# Designing a nanobody against a Bacillales transcriptional regulator

The target is a predicted transcriptional regulator from Bacillales, or possibly one domain of it.

Target sequence: MPTLGERIKQLREQNNLTQKKLAEILGFKSVRAAQYIEADQRGLDHLSIIILADYFDVSLDYLVGRSDDPRRH

Starting nanobody, numbered sequentially rather than by an antibody scheme: QVQLVESGGGLVQAGGSLRLSCAASGFTSSKAINYWYRQAPGKEREWVAAIFSGGGFIRYADSVKGRFTISRDNAKNTVYLQMNSLKPEDTAVYYCNVGIGLSRFRIKEYWGQGTQVTVSA

Modelled complex:
């Protein structure tokens, strides 16, 4: 199963977004924070996870790598 | 179709205040993230503030914390930026941006045309 960081990277690339834009979506000052998140070298707070799941219309379980089912219930 | 219209820009003396508005139309209430960006002459566009339409998620750039407040009126589908204690370095074109989830995996971003804010010394 892909990790949280790997799924965030996939969603970003699928939408042609830069890591800088991801940092802006999440309200981080530095692109380094987005790089660390995608490399699974830094955690992401629960509110940001919920925002990304809502934003990309995927289940929380899909986003965090607990399921391959992106459907929301 | 989605439209964003900024208003409230103008000329103000340092220490003054302005309130920018971003009126949105062409979409129903949905899960979206609204942003303010600004671009000064000769500089890259920079992020200023963000607010999630569901509430509870508000972020600011360090350069504006404590001086600017982002807020939203859901009934009017309008986002505001209250700018207090303005400085000459706040002079820029301010842009409203919204990112809207269109479908599974897919988002779309929309930009306003911008409103000029000029802060004189």
């Amino acid at each position: 199963m892909p990790t949280l960081g790997e799924r965030i990277k996939q969603l970003r690339e699928q939408n042609n977004l830069t890591q800088k834009k991801l940092a802006e979506i999440l309200g981080f000052k530095s692109v380094r924070a987005a790089q660390y998140i995608e490399a699974d070298q830094r955690g992401l707070d629960h509110l940001s996870i919920i925002i990304l799941a809502d934003y990309f219309d995927v289940s929380l379980d899909y986003l965090v790598g607990r399921s391959d089912d992106p459907r929301r219930h | 179709q989605v439209q964003l219209v900024e208003s409230g820009g103008g000329l103000v003396q340092a220490g003054g205040s302005l309130r920018l508005s971003c009126a949105a139309s062409g979409f129903t209430s949905s899960k979206a993230i609204n942003y303010w960006y600004r671009q000064a002459p000769g500089k890259e566009r920079e992020w200023v503030a963000a607010i999630f339409s569901g509430g509870g998620f508000i972020r600011y750039a360090d350069s504006v914390k404590g001086r600017f407040t982002i807020s939203r009126d859901n009934a009017k589908n309008t986002v505001y930026l209250q700018m207090n204690s303005l400085k000459p370095e706040d002079t820029a074109v301010y842009y409203c941006n919204v990112g809207i989830g269109l479908s599974r995996f897919r988002i779309k971003e929309y930009w306003g045309q911008g409103t000029q804010v000029t802060v004189s010394a």

Binding was never measured; every structure and outcome here is a computed prediction.

## Mutant 1

Would Phe57Tyr + Ile107Leu leave predicted binding unaffected? No, it drops sharply. In the starting binder, Phe57 in CDR2 rests on the target's Leu26, Leu47 and Ile51. Ile107 in CDR3 touches target Asn15, Leu17, Tyr55 and Phe56, and its backbone hydrogen-bonds to Asn15. The mutant has no reliable pose, so either the added hydroxyl or the shifted branch could be responsible.

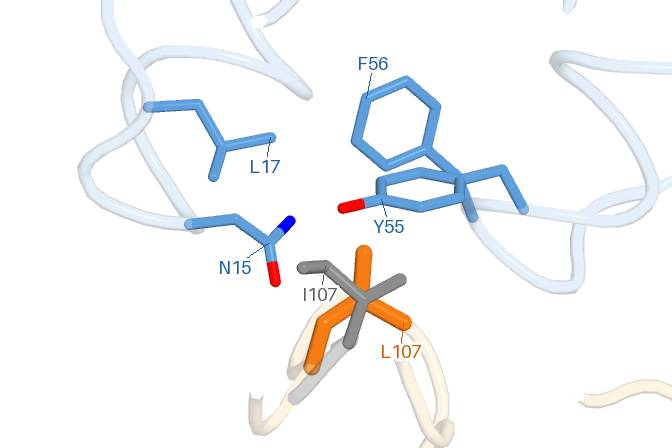
Ile107Leu beside target Asn15, Leu17, Tyr55 and Phe56, with the old side chain gray, the new one orange and the target's residues blue. These views use one predicted model apiece and draw its polar contacts as dashes; the text follows the consensus of the predictions, so the two can differ.

## Mutant 2

Does Lys31Asn + Phe105Tyr make a better or a worse binder? A much worse one is predicted, with no dependable placement. Lys31 in CDR1 forms a salt bridge with target Asp54, which neutral asparagine cannot keep. Phe105 in CDR3 sits among the target's Leu11, Gln14, Val58, Tyr62 and Pro70, a largely nonpolar pocket that may have no room for a hydroxyl.

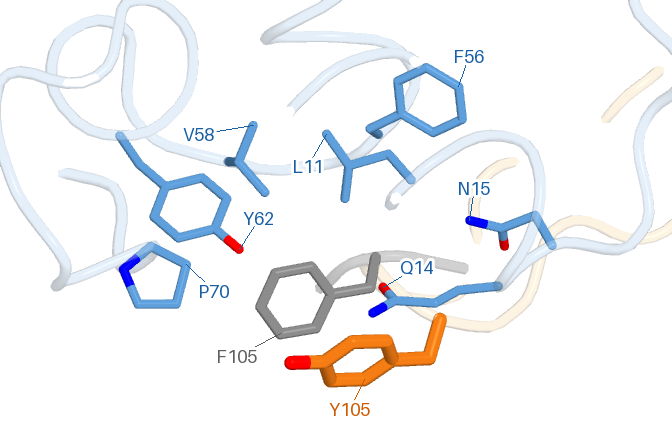
Phe105Tyr among target Leu11, Gln14, Val58, Tyr62 and Pro70.

## Mutant 3

Does Phe52Ala + Arg59Phe compromise binding relative to the best design so far? Yes, severely, according to the model, which cannot place it confidently. In CDR2, Phe52 covers target Ile51, while Arg59 hydrogen-bonds to the target's Leu26 backbone and pairs with its Asp45. Alanine gives up the ring, and phenylalanine can make neither polar link.

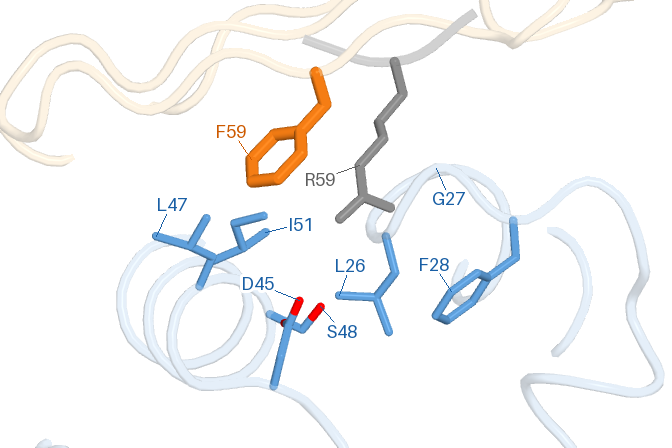
Arg59Phe near target Leu26, Gly27, Asp45 and Leu47.

## Mutant 4

Is it true that Arg106Tyr + Ile107Leu would leave binding untouched? No, predicted binding falls steeply, and the pose is uncertain. Arg106 in CDR3 lies against target Gln14 and hydrogen-bonds to its backbone, which tyrosine may not reproduce. Leu107 has now appeared in two large losses, though never alone.

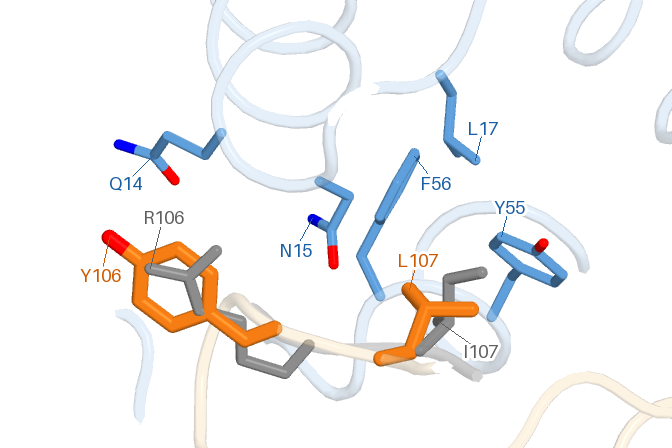
Ile107Leu and Arg106Tyr near target Gln14, Asn15, Leu17 and Phe56.

## Mutant 5

For better or worse, what does Phe52Met + Ile107Met do? It gives a worse predicted binder. Met52 still touches target Ile51, and Met107 keeps isoleucine's partners, while the binder's Arg59 loses its salt bridge to target Asp45. Flexible methionines may fit less snugly, but the local contacts do not explain the loss.

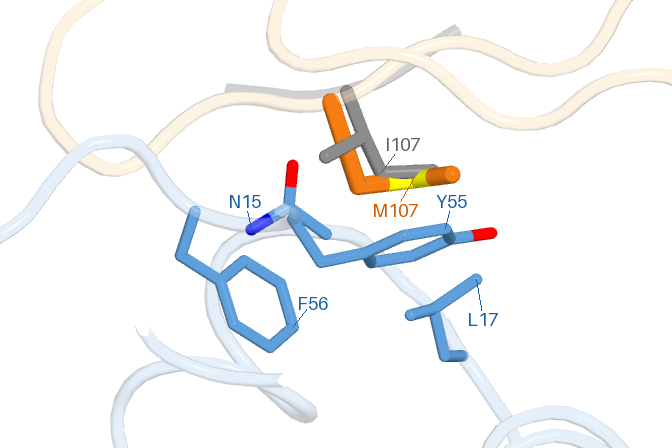
Ile107Met beside target Asn15, Leu17, Tyr55 and Phe56.

## Mutant 6

Does Gly101Met + Ile107Gln weaken binding? Yes, the predicted loss is large, and no trustworthy pose emerges. Gly101 in CDR3 only grazes target Tyr55, so methionine adds bulk where the loop may need freedom. Glutamine at 107 brings a polar amide to the target's nonpolar Leu17 and Phe56.

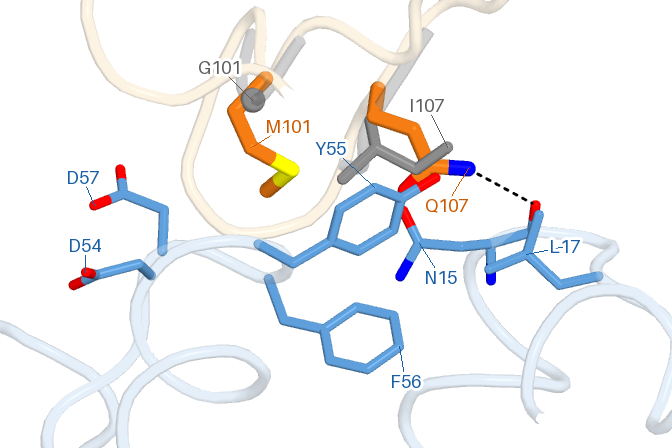
Ile107Gln and Gly101Met near target Asn15, Leu17, Tyr55 and Phe56.

## Mutant 7

Would binding be indifferent to Arg106Asn + Ile107Trp? No, it is predicted to drop heavily, with no settled pose. Asparagine may be too short for Arg106's bond to the target's Gln14 backbone, and tryptophan is probably too large for isoleucine's place beside target Leu17 and Phe56.

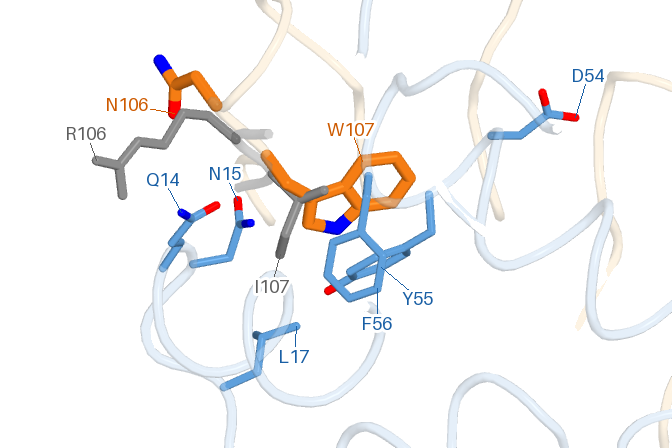
Ile107Trp and Arg106Asn near target Gln14, Asn15, Leu17 and Phe56.

## Mutant 8

Is the binder better or worse with Arg104Pro + Phe105Tyr? Far worse in the prediction, which leaves its placement unresolved. Arg104 in CDR3 hydrogen-bonds to the target's Asp57 backbone and leans on its Pro70 and Arg71. Proline removes that reach and constrains the loop right beside position 105, where tyrosine again accompanies a large loss.

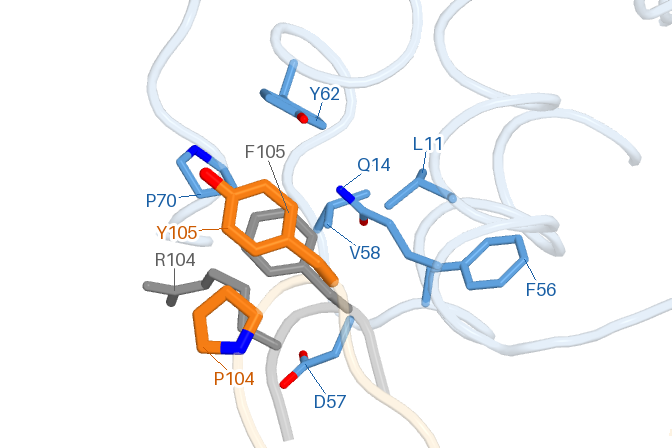
Phe105Tyr and Arg104Pro near target Leu11, Asp57, Val58, Tyr62 and Pro70.

## Mutant 9

Does Gly54Val + Gly99Leu compromise binding? No, it is a large predicted improvement and becomes the best design so far. Gly54 in CDR2 has no consistent contact, and Gly99 in CDR3 merely brushes target Tyr55. Now Val54 packs against target Asp54 and Tyr55, with a backbone hydrogen bond to Tyr55, while Leu99 reaches target Lys21 and Ile25.

The binder's Lys31 and Ala32 also gain contacts with the target's Asp54–Tyr55 stretch, although some others go, including Arg59's salt bridge to target Asp45. Filling empty space against the target's helices probably explains the gain, but neither change can claim it alone. Both are carried forward.

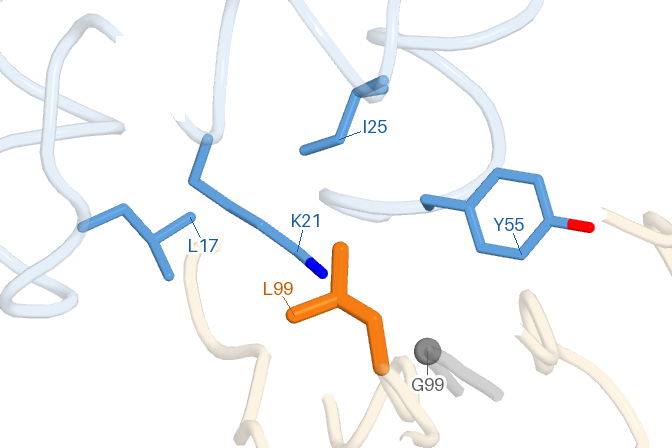
Gly99Leu among target Leu17, Lys21, Ile25 and Tyr55.

## Mutant 10

Would Phe57Leu + Phe105Leu leave binding as it is? No, predicted binding drops greatly, and the pose becomes unreliable. Phe57 now touches target Leu47, and Phe105 still fills its pocket. Leucine keeps both positions nonpolar, so ring size or shape probably matters at one or both.

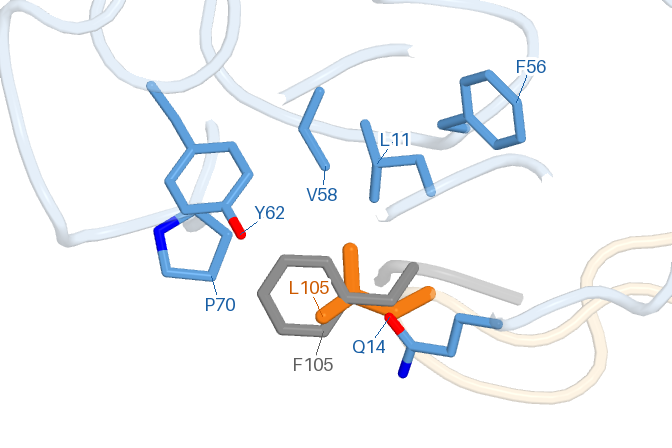
Phe105Leu among target Leu11, Val58, Tyr62 and Pro70.

## Mutant 11

Which way does Phe57Ile + Ile107Arg move the binder? Toward much worse predicted binding, without a credible pose. Isoleucine removes the ring that meets target Leu47, and arginine brings a long, charged side chain to target Leu17 and Phe56. Either could be costly.

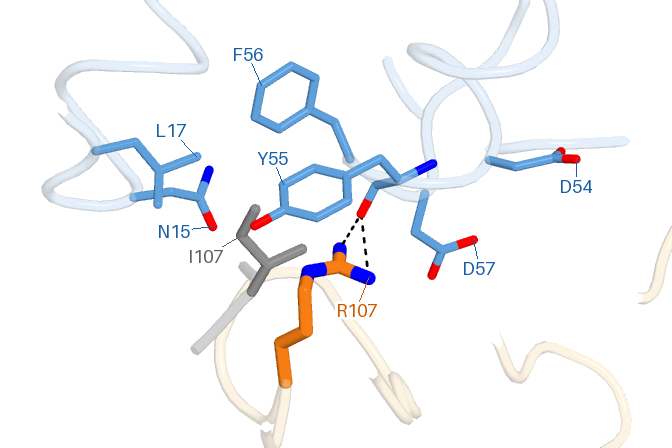
Ile107Arg near target Asn15, Leu17, Phe56 and Asp57.

## Mutant 12

Does Phe57Tyr + Ile107Val set binding back? No, the model favors it, and both changes join the best design so far. Tyr57 touches target Ile51 as well as Leu47. Val107 loses target Leu17 but keeps Asn15 and Phe56, including the backbone bond to Asn15. The binder's Tyr35 replaces Leu99 against target Lys21.

Valine retains isoleucine's branch next to the backbone, which may preserve the loop's shape. Tyr57 also appears in mutant 1, which casts suspicion on Leu107 there, although the surrounding binder differs.

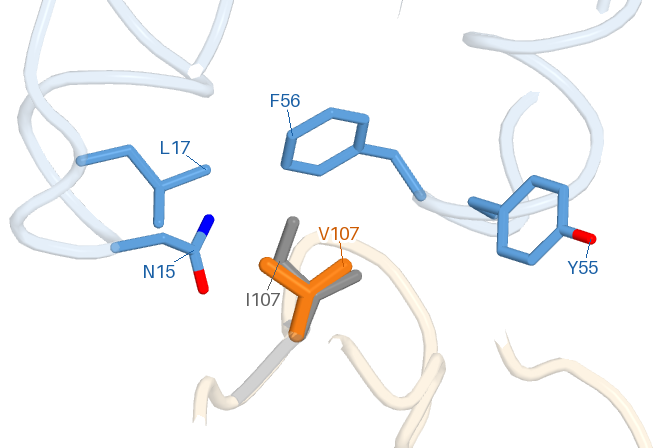
Ile107Val beside target Asn15, Leu17, Tyr55 and Phe56.

## Mutant 13

Is it true that Arg106Ile + Val107Thr would make no difference? No, predicted binding falls a long way. Arg106 now only skims the target, whereas Ile106 gains a backbone bond to target Asn15. Thr107 hydrogen-bonds to target Asn15 and Tyr55 but leaves Phe56, and the binder's Lys31 and Ala32 lose hydrogen bonds. The new polar links apparently cannot make up for these losses.

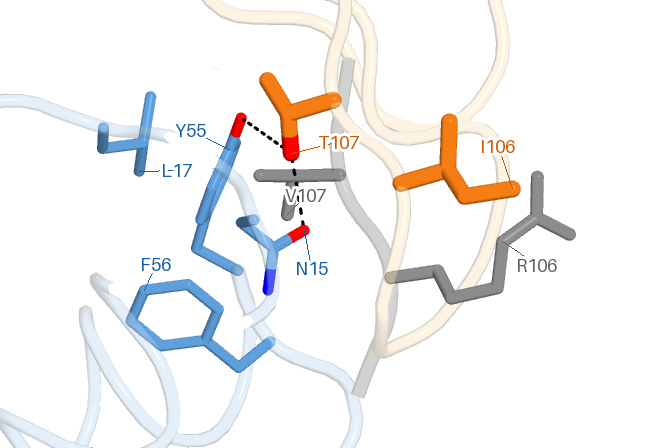
Val107Thr and Arg106Ile near target Asn15, Leu17, Tyr55 and Phe56.

## Mutant 14

Does Tyr35Asn + Asn97Tyr yield a better or a worse binder? A far worse one is expected. Tyr35 in CDR1 packs on target Lys21, and Asn97 in CDR3 hydrogen-bonds to it. After the swap, Tyr97 supplies packing without that bond, and Asn35 hardly reaches target Ile25. The binder's Lys31, Ala32 and Phe52 also lose contacts with target Tyr55, suggesting a wider shift.

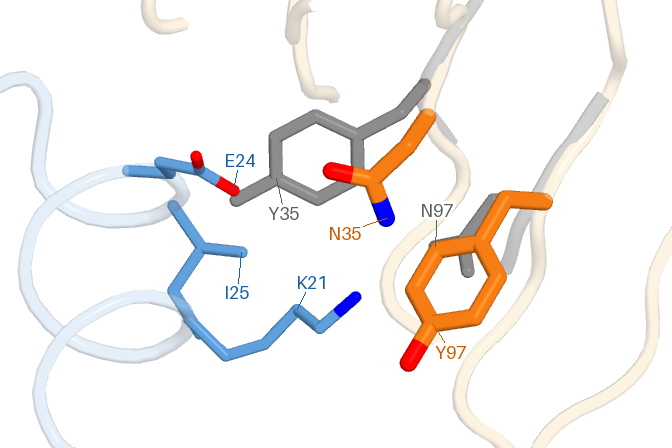
Tyr35Asn and Asn97Tyr near target Lys21, Glu24 and Ile25.

## Mutant 15

Does Arg59Lys + Phe105Met compromise binding? Yes, the prediction is plainly worse. Arg59 hydrogen-bonds to the backbone of target Ile25 and Leu26, which Lys59 scarcely contacts despite having the same charge. Met105 keeps the pocket contacts and adds a backbone bond to target Gln14. Losing arginine's hydrogen bonds is the visible cost, though losing the ring may also matter.

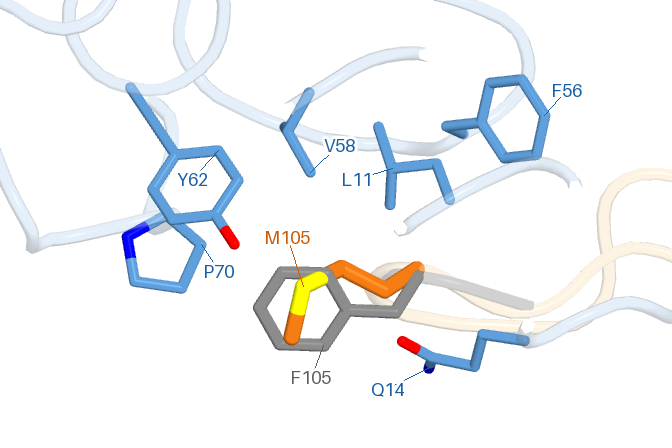
Phe105Met among target Leu11, Gln14, Val58, Tyr62 and Pro70.

## Mutant 16

Would Ser103Val + Phe105Trp leave binding unchanged? No, a steep drop is predicted, and the pose is in doubt. Ser103 in CDR3 lies at the fringe of target Phe56 and Asp57, where valine might crowd the loop. Tryptophan may overfill Phe105's pocket.

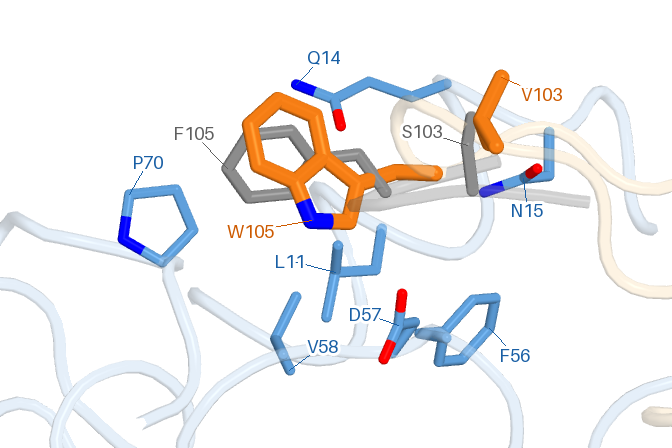
Phe105Trp and Ser103Val near target Leu11, Phe56, Asp57, Val58 and Pro70.

## Mutant 17

Is Ile33Tyr + Arg106Asn a change for better or worse? Much worse, by the model, which finds no convincing placement. Ile33 in CDR1 fits against target Ile25 and Tyr55, where a ring may be too bulky. Arg106 makes little contact here, but every replacement so far accompanies a large loss, so it may support the loop.

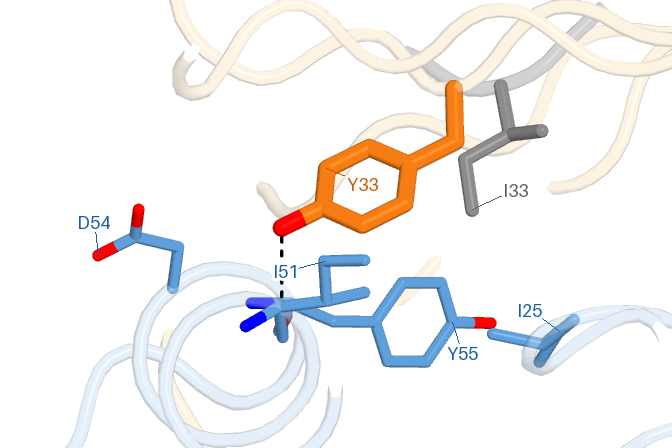
Ile33Tyr among target Ile25, Ile51, Asp54 and Tyr55.

## Mutant 18

Does Ser53Gly + Val107Leu impair binding? Yes, predicted binding is weaker. Gly53 in CDR2 keeps serine's backbone bond to target Tyr55. Leu107 keeps the backbone bond to target Asn15 and stays on Phe56, but trades packing on Asn15 for Tyr55. These small differences do not settle the cause, though leucine again accompanies a loss.

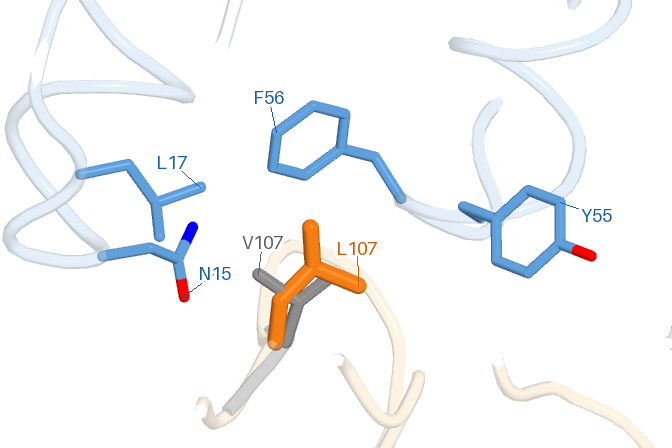
Val107Leu beside target Asn15, Leu17, Tyr55 and Phe56.

## Mutant 19

Is it true that Phe105Tyr + Val107Met would leave binding unaffected? No, it drops sharply in the prediction. Met107 keeps valine's contacts and adds target Tyr55. Tyr105, however, touches only target Gln14, losing the pocket and the backbone bonds to target Asn15 and Phe56. This suggests the pocket rejects the hydroxyl, consistent with both earlier Tyr105 mutants.

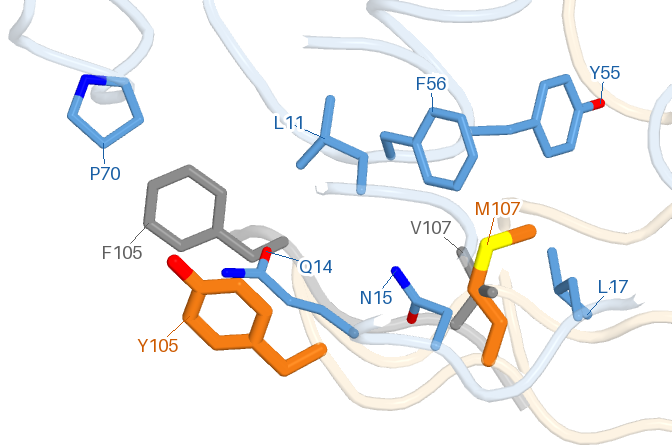
Phe105Tyr and Val107Met near target Leu11, Gln14, Asn15, Tyr55 and Phe56.

## What the target wants

The best design overall is mutant 12, carrying Gly54Val + Phe57Tyr + Gly99Leu + Ile107Val. It is predicted to bind far better than the start, with a confidently modelled interface.

Final sequence: QVQLVESGGGLVQAGGSLRLSCAASGFTSSKAINYWYRQAPGKEREWVAAIFSVGGYIRYADSVKGRFTISRDNAKNTVYLQMNSLKPEDTAVYYCNVLIGLSRFRVKEYWGQGTQVTVSA

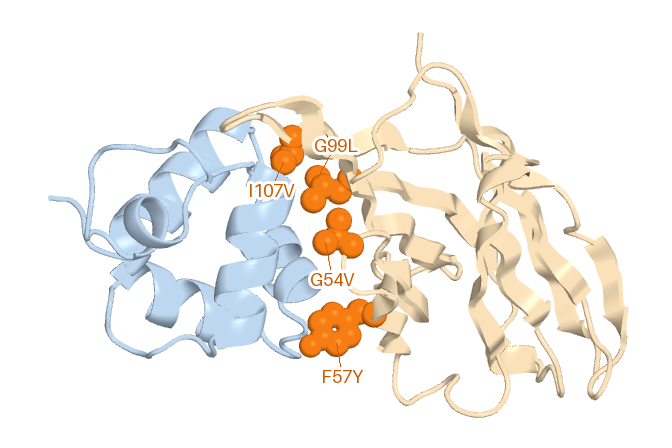
The final complex, with the target pale blue, the binder pale orange and the side chains that differ from the start as orange spheres.

Because the changes come in pairs, individual preferences are inferences. In CDR3, the predictions favor phenylalanine at 105, in the pocket of target Leu11, Val58, Tyr62 and Pro70, and compact, nonpolar valine or isoleucine at 107, against target Phe56. Backbone bonds to target Asn15 and Phe56 hold this stretch in place, with the binder's Arg104 and Arg106 retained.

Along the target's helices, they favor binder Val54 and Leu99 in place of glycines, Ile33 against target Ile25 and Tyr55, and rings at 52 and 57 over target Ile51 and Leu47. The favored polar contacts join binder Arg59 to the target's Ile25–Leu26 backbone, binder Lys31 to target Asp54 and Asp57, and binder Asn97 to target Lys21, which the binder's Tyr35 also packs against.

The predictions disfavor replacing Phe105, especially with tyrosine or tryptophan; leucine, methionine or bulky, polar or charged side chains at 107; and giving up the ring at 57 or the arginine at 59.